A nanobody against the sporulation protein YabP

An aspartate on a strand of YabP, a sporulation protein from Bacillota, sat where a nanobody's CDR2 loop met the target, offering hydrogen bonds from both its backbone and its side chain. The structures and binding effects that follow were all computed, and none was measured.

The target sequence was: MPMQDDKNTVKKVHNIILEDRRSLTVSGVSDVDSFDEQTVMLYTELGELTIRGTDLHMNKLNVETGDVSIEGNISSLSYQDEVPRGSGGFMGRLFR

The starting nanobody was: QVQLQESGGGLVQPGGSLRLSCAASGRIDVPLKGSWFRQAPGKEREFVATAMWLSGRTFYADSVQGRFTVSRDNAKNTVYLQMNSLKPEDTAVYYCAIWAFTLDGRVGDYWGQGTQVTVSS

Backbone model:
Amino acid sequence: MPMQDDKNTVKKVHNIILEDRRSLTVSGVSDVDSFDEQTVMLYTELGELTIRGTDLHMNKLNVETGDVSIEGNISSLSYQDEVPRGSGGFMGRLFR
Amino acid sequence: QVQLQESGGGLVQPGGSLRLSCAASGRIDVPLKGSWFRQAPGKEREFVATAMWLSGRTFYADSVQGRFTVSRDNAKNTVYLQMNSLKPEDTAVYYCAIWAFTLDGRVGDYWGQGTQVTVSS
């Protein structure tokens, strides 16, 4: 086992594995901001990841590791830097 | 499919404290956000606080910042609202809302029935 402090929180490296544009595994997810059949927004250590497509659904979510498995027809993935806390823009996203 | 059980409301004097609880049960896979809203008579429902489930990160309405603390217990699928330094303006029905994955991999918003909080001398 690595010497990293694995007991309470392990800083997960952020990886994306996309297979056949249908199966997507994302690691290093800190929160799920929104999720519907066409749009998924995930908070990661490297910013907010937006996934767009059709028939998107959660296959598996591991809350302890921050691993998210998504299935569907995936058309795009893009990153956006996080919005500062307390801004009106952030409150809008909080409500979806 | 998903039931929310709210508790902890009541009557308290100004300056007092209350702790609200909201436990989710039923066909729920993973909660994603636990939120509190409130509605005073004759007013629109307003946002109070949210706890993000994975990180535990919290967000608050300006009117309660510094006085209220939202938290969640991952093992119990429960969200809490600790309300300190209560004012008459905090009098309202408080609603728990949980945004969660259900067992079919879809997302739903679930709401409690509300619990009355009354702050008066």

Numbering runs sequentially along each chain, without an antibody scheme, making that aspartate the target's Asp31. Every edit was made in the binder, and each variant was compared with the running best.

We begin with Val30Arg in CDR1, for which predicted affinity was compromised. The valine had rested against target Leu61, and the variant could not be placed reliably on the target. A long, charged side chain probably made a poor partner for that leucine.

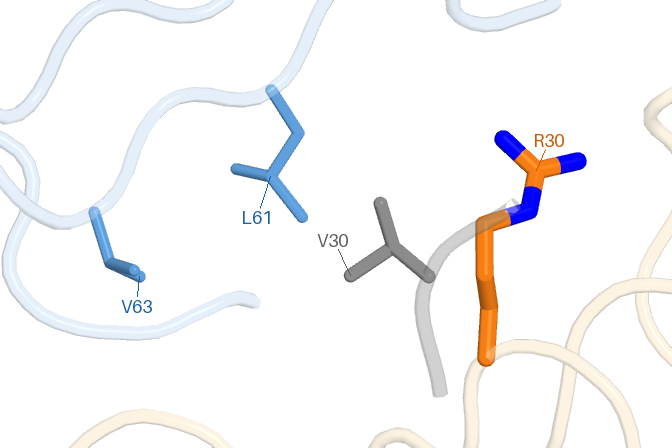
Val30Arg near target Leu61 and Val63, with the old side chain in gray, the new one in orange and target residues in blue. Here and below, any dashes link polar atoms that lie close in one sampled model; only those that persist from model to model count as bonds in the text.

The binder was next altered by Leu32Arg, also in CDR1, and its modelled grip loosened greatly. Leucine had made a nonpolar contact with target Val32, while arginine left the binding position uncertain. Burying a charge there would presumably be costly.

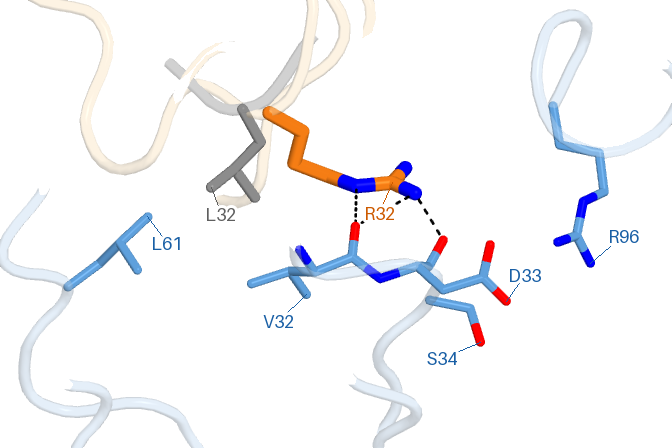
Leu32Arg near target Val32, Asp33 and Leu61.

Once Lys33Leu was in CDR1, predicted affinity was far lower. The lysine had hydrogen-bonded to the backbone of target Asp33, which a leucine side chain cannot do. No dependable complex emerged, suggesting that this polar link helped anchor the loop.

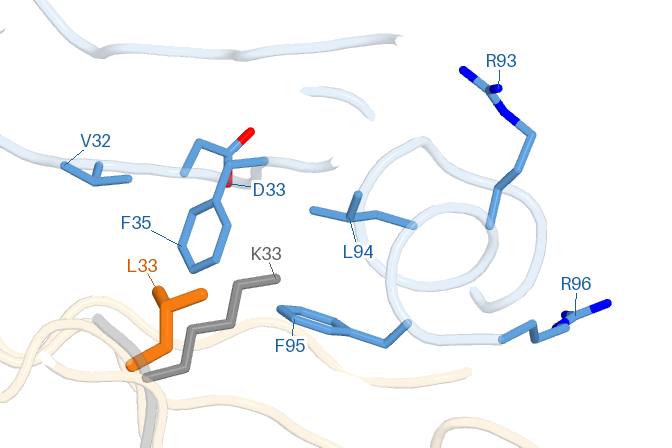
Lys33Leu near target Val32, Asp33 and Phe35.

Setting Val30Glu in CDR1, with Arg57Tyr and Phe59Lys in CDR2, against the running best gave the running best a large predicted advantage. The binder's Val30 had met target Leu61, its Phe59 had met target Phe90, and its Arg57 had grazed target Ser30, Asp31 and Tyr43. The variant found no convincing placement. Charges at nonpolar contacts were a plausible cause, though no edit was isolated.

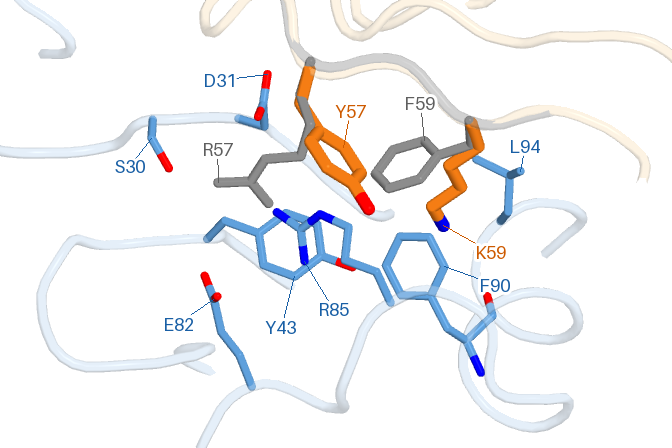
Arg57Tyr and Phe59Lys laid onto the earlier pose, near target Tyr43, Glu82, Arg85 and Phe90.

For Leu32Lys in CDR1, computed affinity was badly compromised. As with arginine, a charge replaced the leucine beside target Val32, and the model could not settle on a complex. Lysine's slimmer tip apparently offered no remedy.

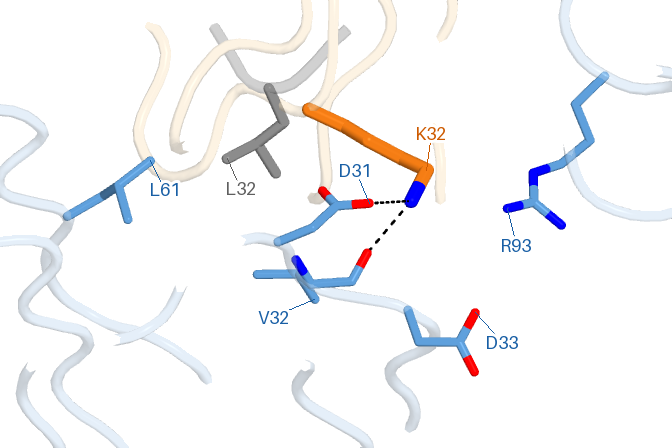
Leu32Lys near target Asp31, Val32 and Asp33.

The binder was then altered by Met52Pro in CDR2, with Phe101Leu and Asp109Gly in CDR3, and its predicted grip loosened sharply. The methionine had lain against target Asp31 and the phenylalanine against target Phe35 and Met58, while the aspartate had no lasting partner. The variant's placement was unreliable. Proline may have distorted CDR2, but the effects could not be separated.

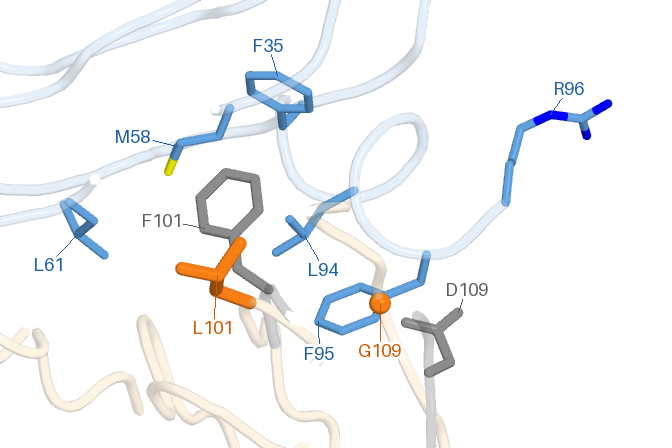
Phe101Leu and Asp109Gly near target Phe35, Met58 and Phe95.

With Arg106Met in CDR3, expected affinity was about unchanged, and the edit was not kept. The arginine's salt bridge to target Glu37 disappeared, and methionine found no regular partner. The binder shifted, bringing its Met52 against target Tyr43 and taking its Phe101 off target Phe35. The salt bridge was perhaps dispensable, or offset by this rearrangement.

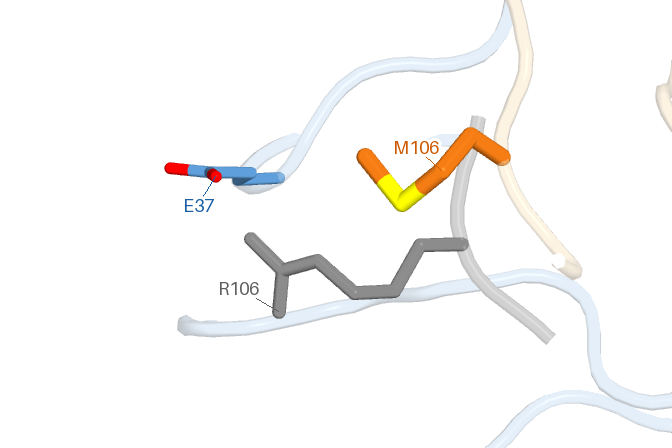
Arg106Met near target Glu37.

Between Asp109Trp in CDR3 and the running best, the predicted advantage went to the variant. Where aspartate had made no stable contact, tryptophan lay against target Leu94 and Phe95. The binder's Trp111 also reached Phe95, and its Lys33 hydrogen-bonded to the backbone of target Arg93, although its Phe101 left target Phe35. The broad ring probably helped by covering nonpolar surface. This became the running best.

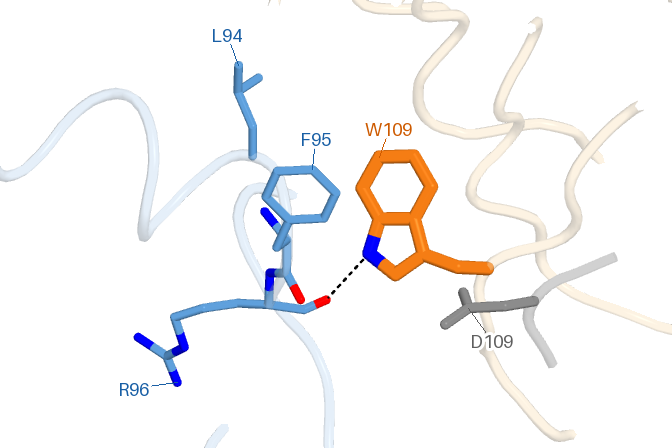
Asp109Trp near target Leu94, Phe95 and Arg96.

For Ser55Thr in CDR2, with Trp99Leu and Gly105Leu in CDR3, predicted affinity was improved. Threonine kept serine's hydrogen bonds to target Asp31 and added packing against target Ser30 and Asp31. The binder's Leu99 only skimmed target Val32 to Ser34, where tryptophan had packed as far as Phe35, and its Leu105, like the glycine, made only glancing contact near target Met58.

The binder shifted, its Lys33 forming a salt bridge with target Asp33 in place of the bond to Arg93. Its Met52 reached target Tyr43, its framework Phe47 replaced its Phe37 against target Phe95, and its Trp109 left target Leu94. A better overall fit may explain the gain, which could be credited to no single edit. All three were carried forward.

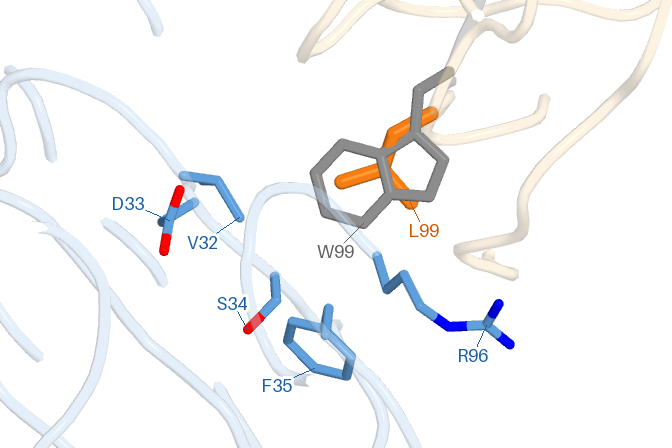
Trp99Leu near target Val32, Asp33, Ser34 and Phe35.

The binder was altered by Asp29Ser in CDR1, and its modelled grip tightened. Neither residue held a contact with the target, so the effect was probably indirect. The binder's Trp53 gained a backbone hydrogen bond to target Asp31, and its Phe47 moved from target Phe95 to Phe90. Removing a negative charge may have suited this acidic site. The edit joined the running best.

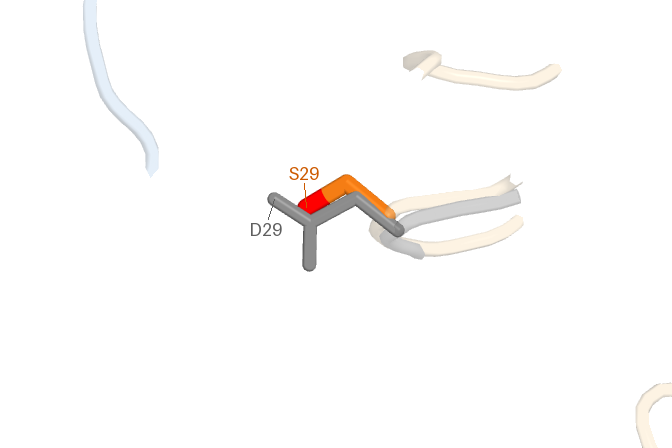
Asp29Ser, with no target residue close enough to be drawn.

Once Thr58Gln was in CDR2, predicted affinity stayed about the same. Neither polar side chain engaged the target consistently, and the binder's Phe47 lost contact with target Phe90 at no evident cost. The running best stood.

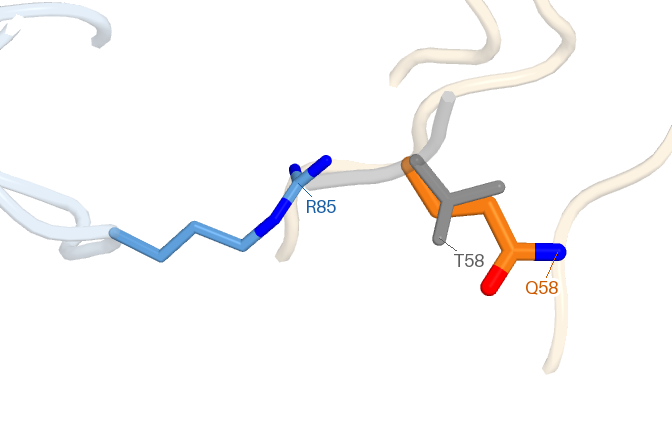
Thr58Gln near target Arg85.

Comparing Leu54Asp in CDR2 with the running best gave a large computed advantage to the running best. The leucine had nestled against target Ser30, Asp31 and Val63, with a backbone hydrogen bond to Asp31. With aspartate, no trustworthy arrangement appeared. It likely gave up nonpolar packing while setting like charges side by side.

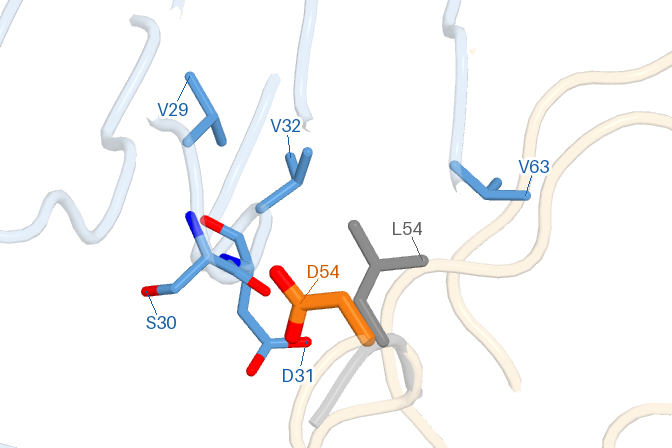
Leu54Asp laid onto the earlier pose, near target Ser30, Asp31 and Val63.

For Thr58Leu in CDR2, with Phe101Leu and Trp109Arg in CDR3, predicted affinity was compromised. Binder position 58 still had no firm contact. The smaller Leu101 kept target Met58 and Leu61 but lost Lys60, and Arg109 merely brushed target Arg96, where tryptophan had covered both Phe95 and Arg96. The binder's Leu99 gained packing, while the recent contacts of its Phe47 and Trp53 vanished. Losing aromatic surface was a likely cost, though neither ring was tested alone here.

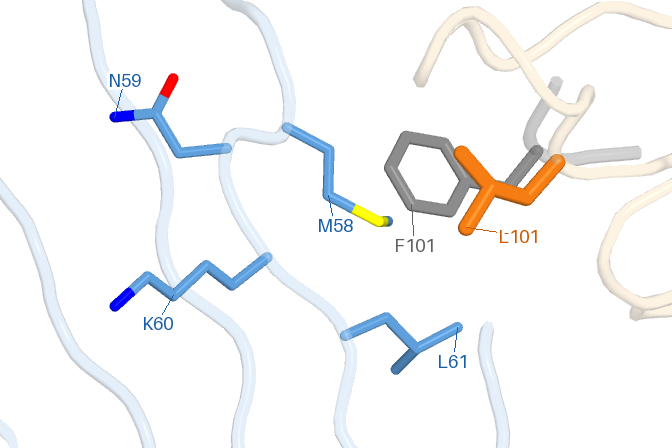
Phe101Leu near target Met58, Lys60 and Leu61.

The binder was altered by Leu32Ile in CDR1, and its predicted grip loosened greatly. Isoleucine matches leucine in size and is just as nonpolar, yet the contact with target Val32 gave way to an uncertain placement. Charge alone therefore could not explain this position's sensitivity. Leucine's particular shape seemed to matter, since isoleucine branches closer to the backbone.

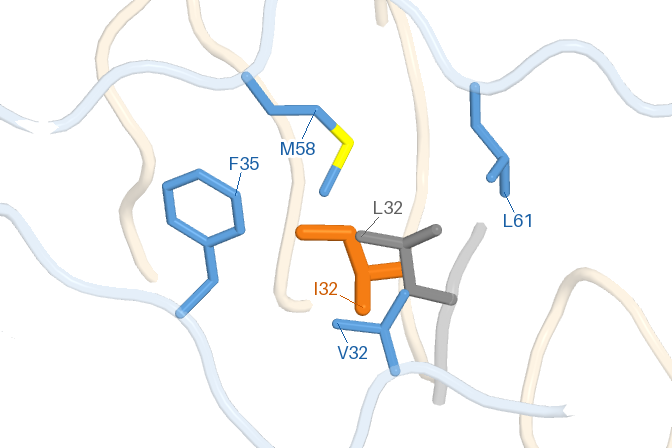
Leu32Ile near target Val32, Phe35, Met58 and Leu61.

With Val107Glu in CDR3, expected affinity was far lower. Valine had fitted against target Phe35 and Met58, whereas glutamate only grazed Phe35. The binder's Phe101 gained target Asn59, but its Trp53 lost the bond to target Asp31. A carboxylate was presumably ill suited to this greasy patch.

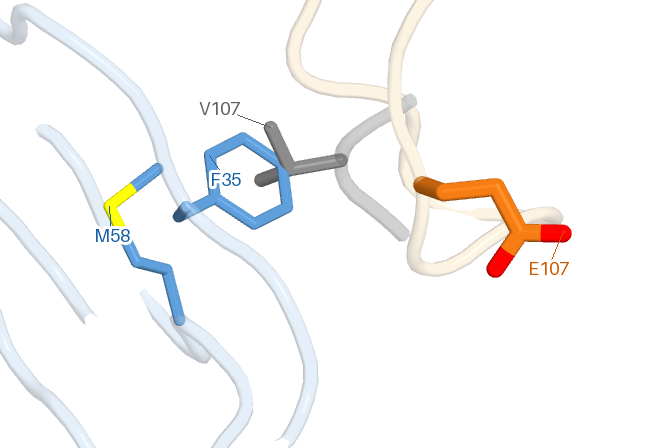
Val107Glu near target Phe35 and Met58.

Leu32Trp in CDR1, with Leu54Val and Thr58Val in CDR2, was weighed against the running best, and the prediction strongly favored the running best. The leucines had engaged target Val32 and the Ser30, Asp31 and Val63 patch, respectively, while the threonine had no fixed partner. No credible complex formed. Tryptophan may have been too bulky or valine too short, but their contributions were unresolved.

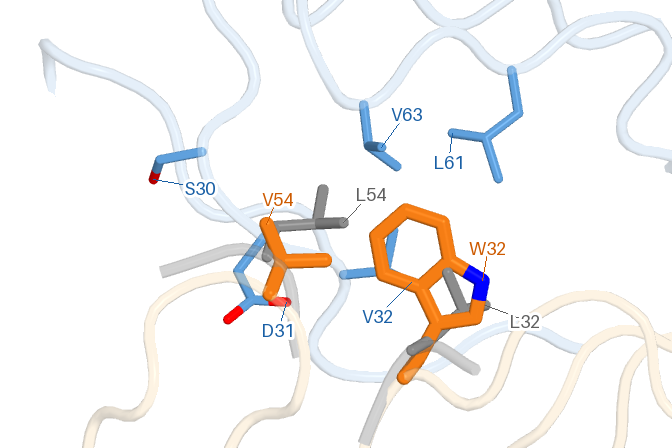
Leu32Trp and Leu54Val near target Asp31, Val32, Leu61 and Val63.

For Thr50Ser in CDR2, with Leu105Pro and Val107Ser in CDR3, modelled affinity was severely compromised. The binder's Ser50 lost a faint touch on target Phe90, its Pro105 settled against target His57, and its Ser107 lost valine's packing on target Phe35 and Met58. Other binder residues picked up target Phe35 and Asn59, but its Trp53 again lost the bond to target Asp31. The result fitted a need for nonpolar packing at binder position 107, without isolating it.

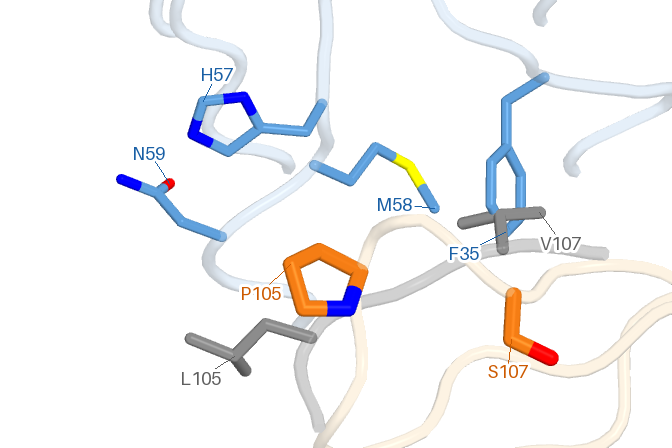
Leu105Pro and Val107Ser near target Phe35, His57 and Met58.

The best design overall carried Asp29Ser, Ser55Thr, Trp99Leu, Gly105Leu and Asp109Trp. It was predicted to bind far better than the start, with a confidently modelled interface.

Its sequence was: QVQLQESGGGLVQPGGSLRLSCAASGRISVPLKGSWFRQAPGKEREFVATAMWLTGRTFYADSVQGRFTVSRDNAKNTVYLQMNSLKPEDTAVYYCAILAFTLDLRVGWYWGQGTQVTVSS

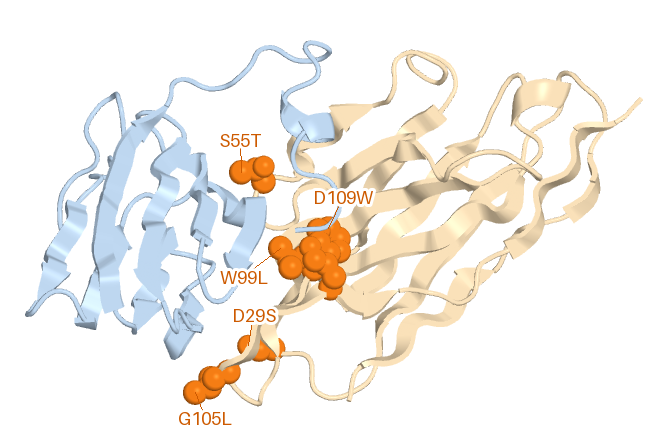
The whole final complex, with the target in pale blue, the binder in pale orange and side chains that differ from the start as orange spheres.

So what did this target want? The predictions favored polar anchors on its acidic strand, with binder Lys33 pairing with target Asp33, and binder Thr55 and the backbone of Trp53 and Leu54 hydrogen-bonding to target Asp31. Around these they favored well-fitted nonpolar side chains: binder Val30 on target Leu61 and Val63, Leu32 on target Val32, Leu54 on target Val63, and Val107 on target Phe35 and Met58. Aromatic rings completed the surface, with binder Trp109 on target Phe95 and Arg96 and, less firmly established, Phe101 on target Met58, Lys60 and Leu61.

Away from the contacts, the predictions preferred serine to aspartate at binder position 29 and tolerated the edits made singly at 58 and 106. They argued against charges at binder positions 30, 32, 54 and 107, against replacing Lys33 with a nonpolar residue, and against even a conservative change to Leu32.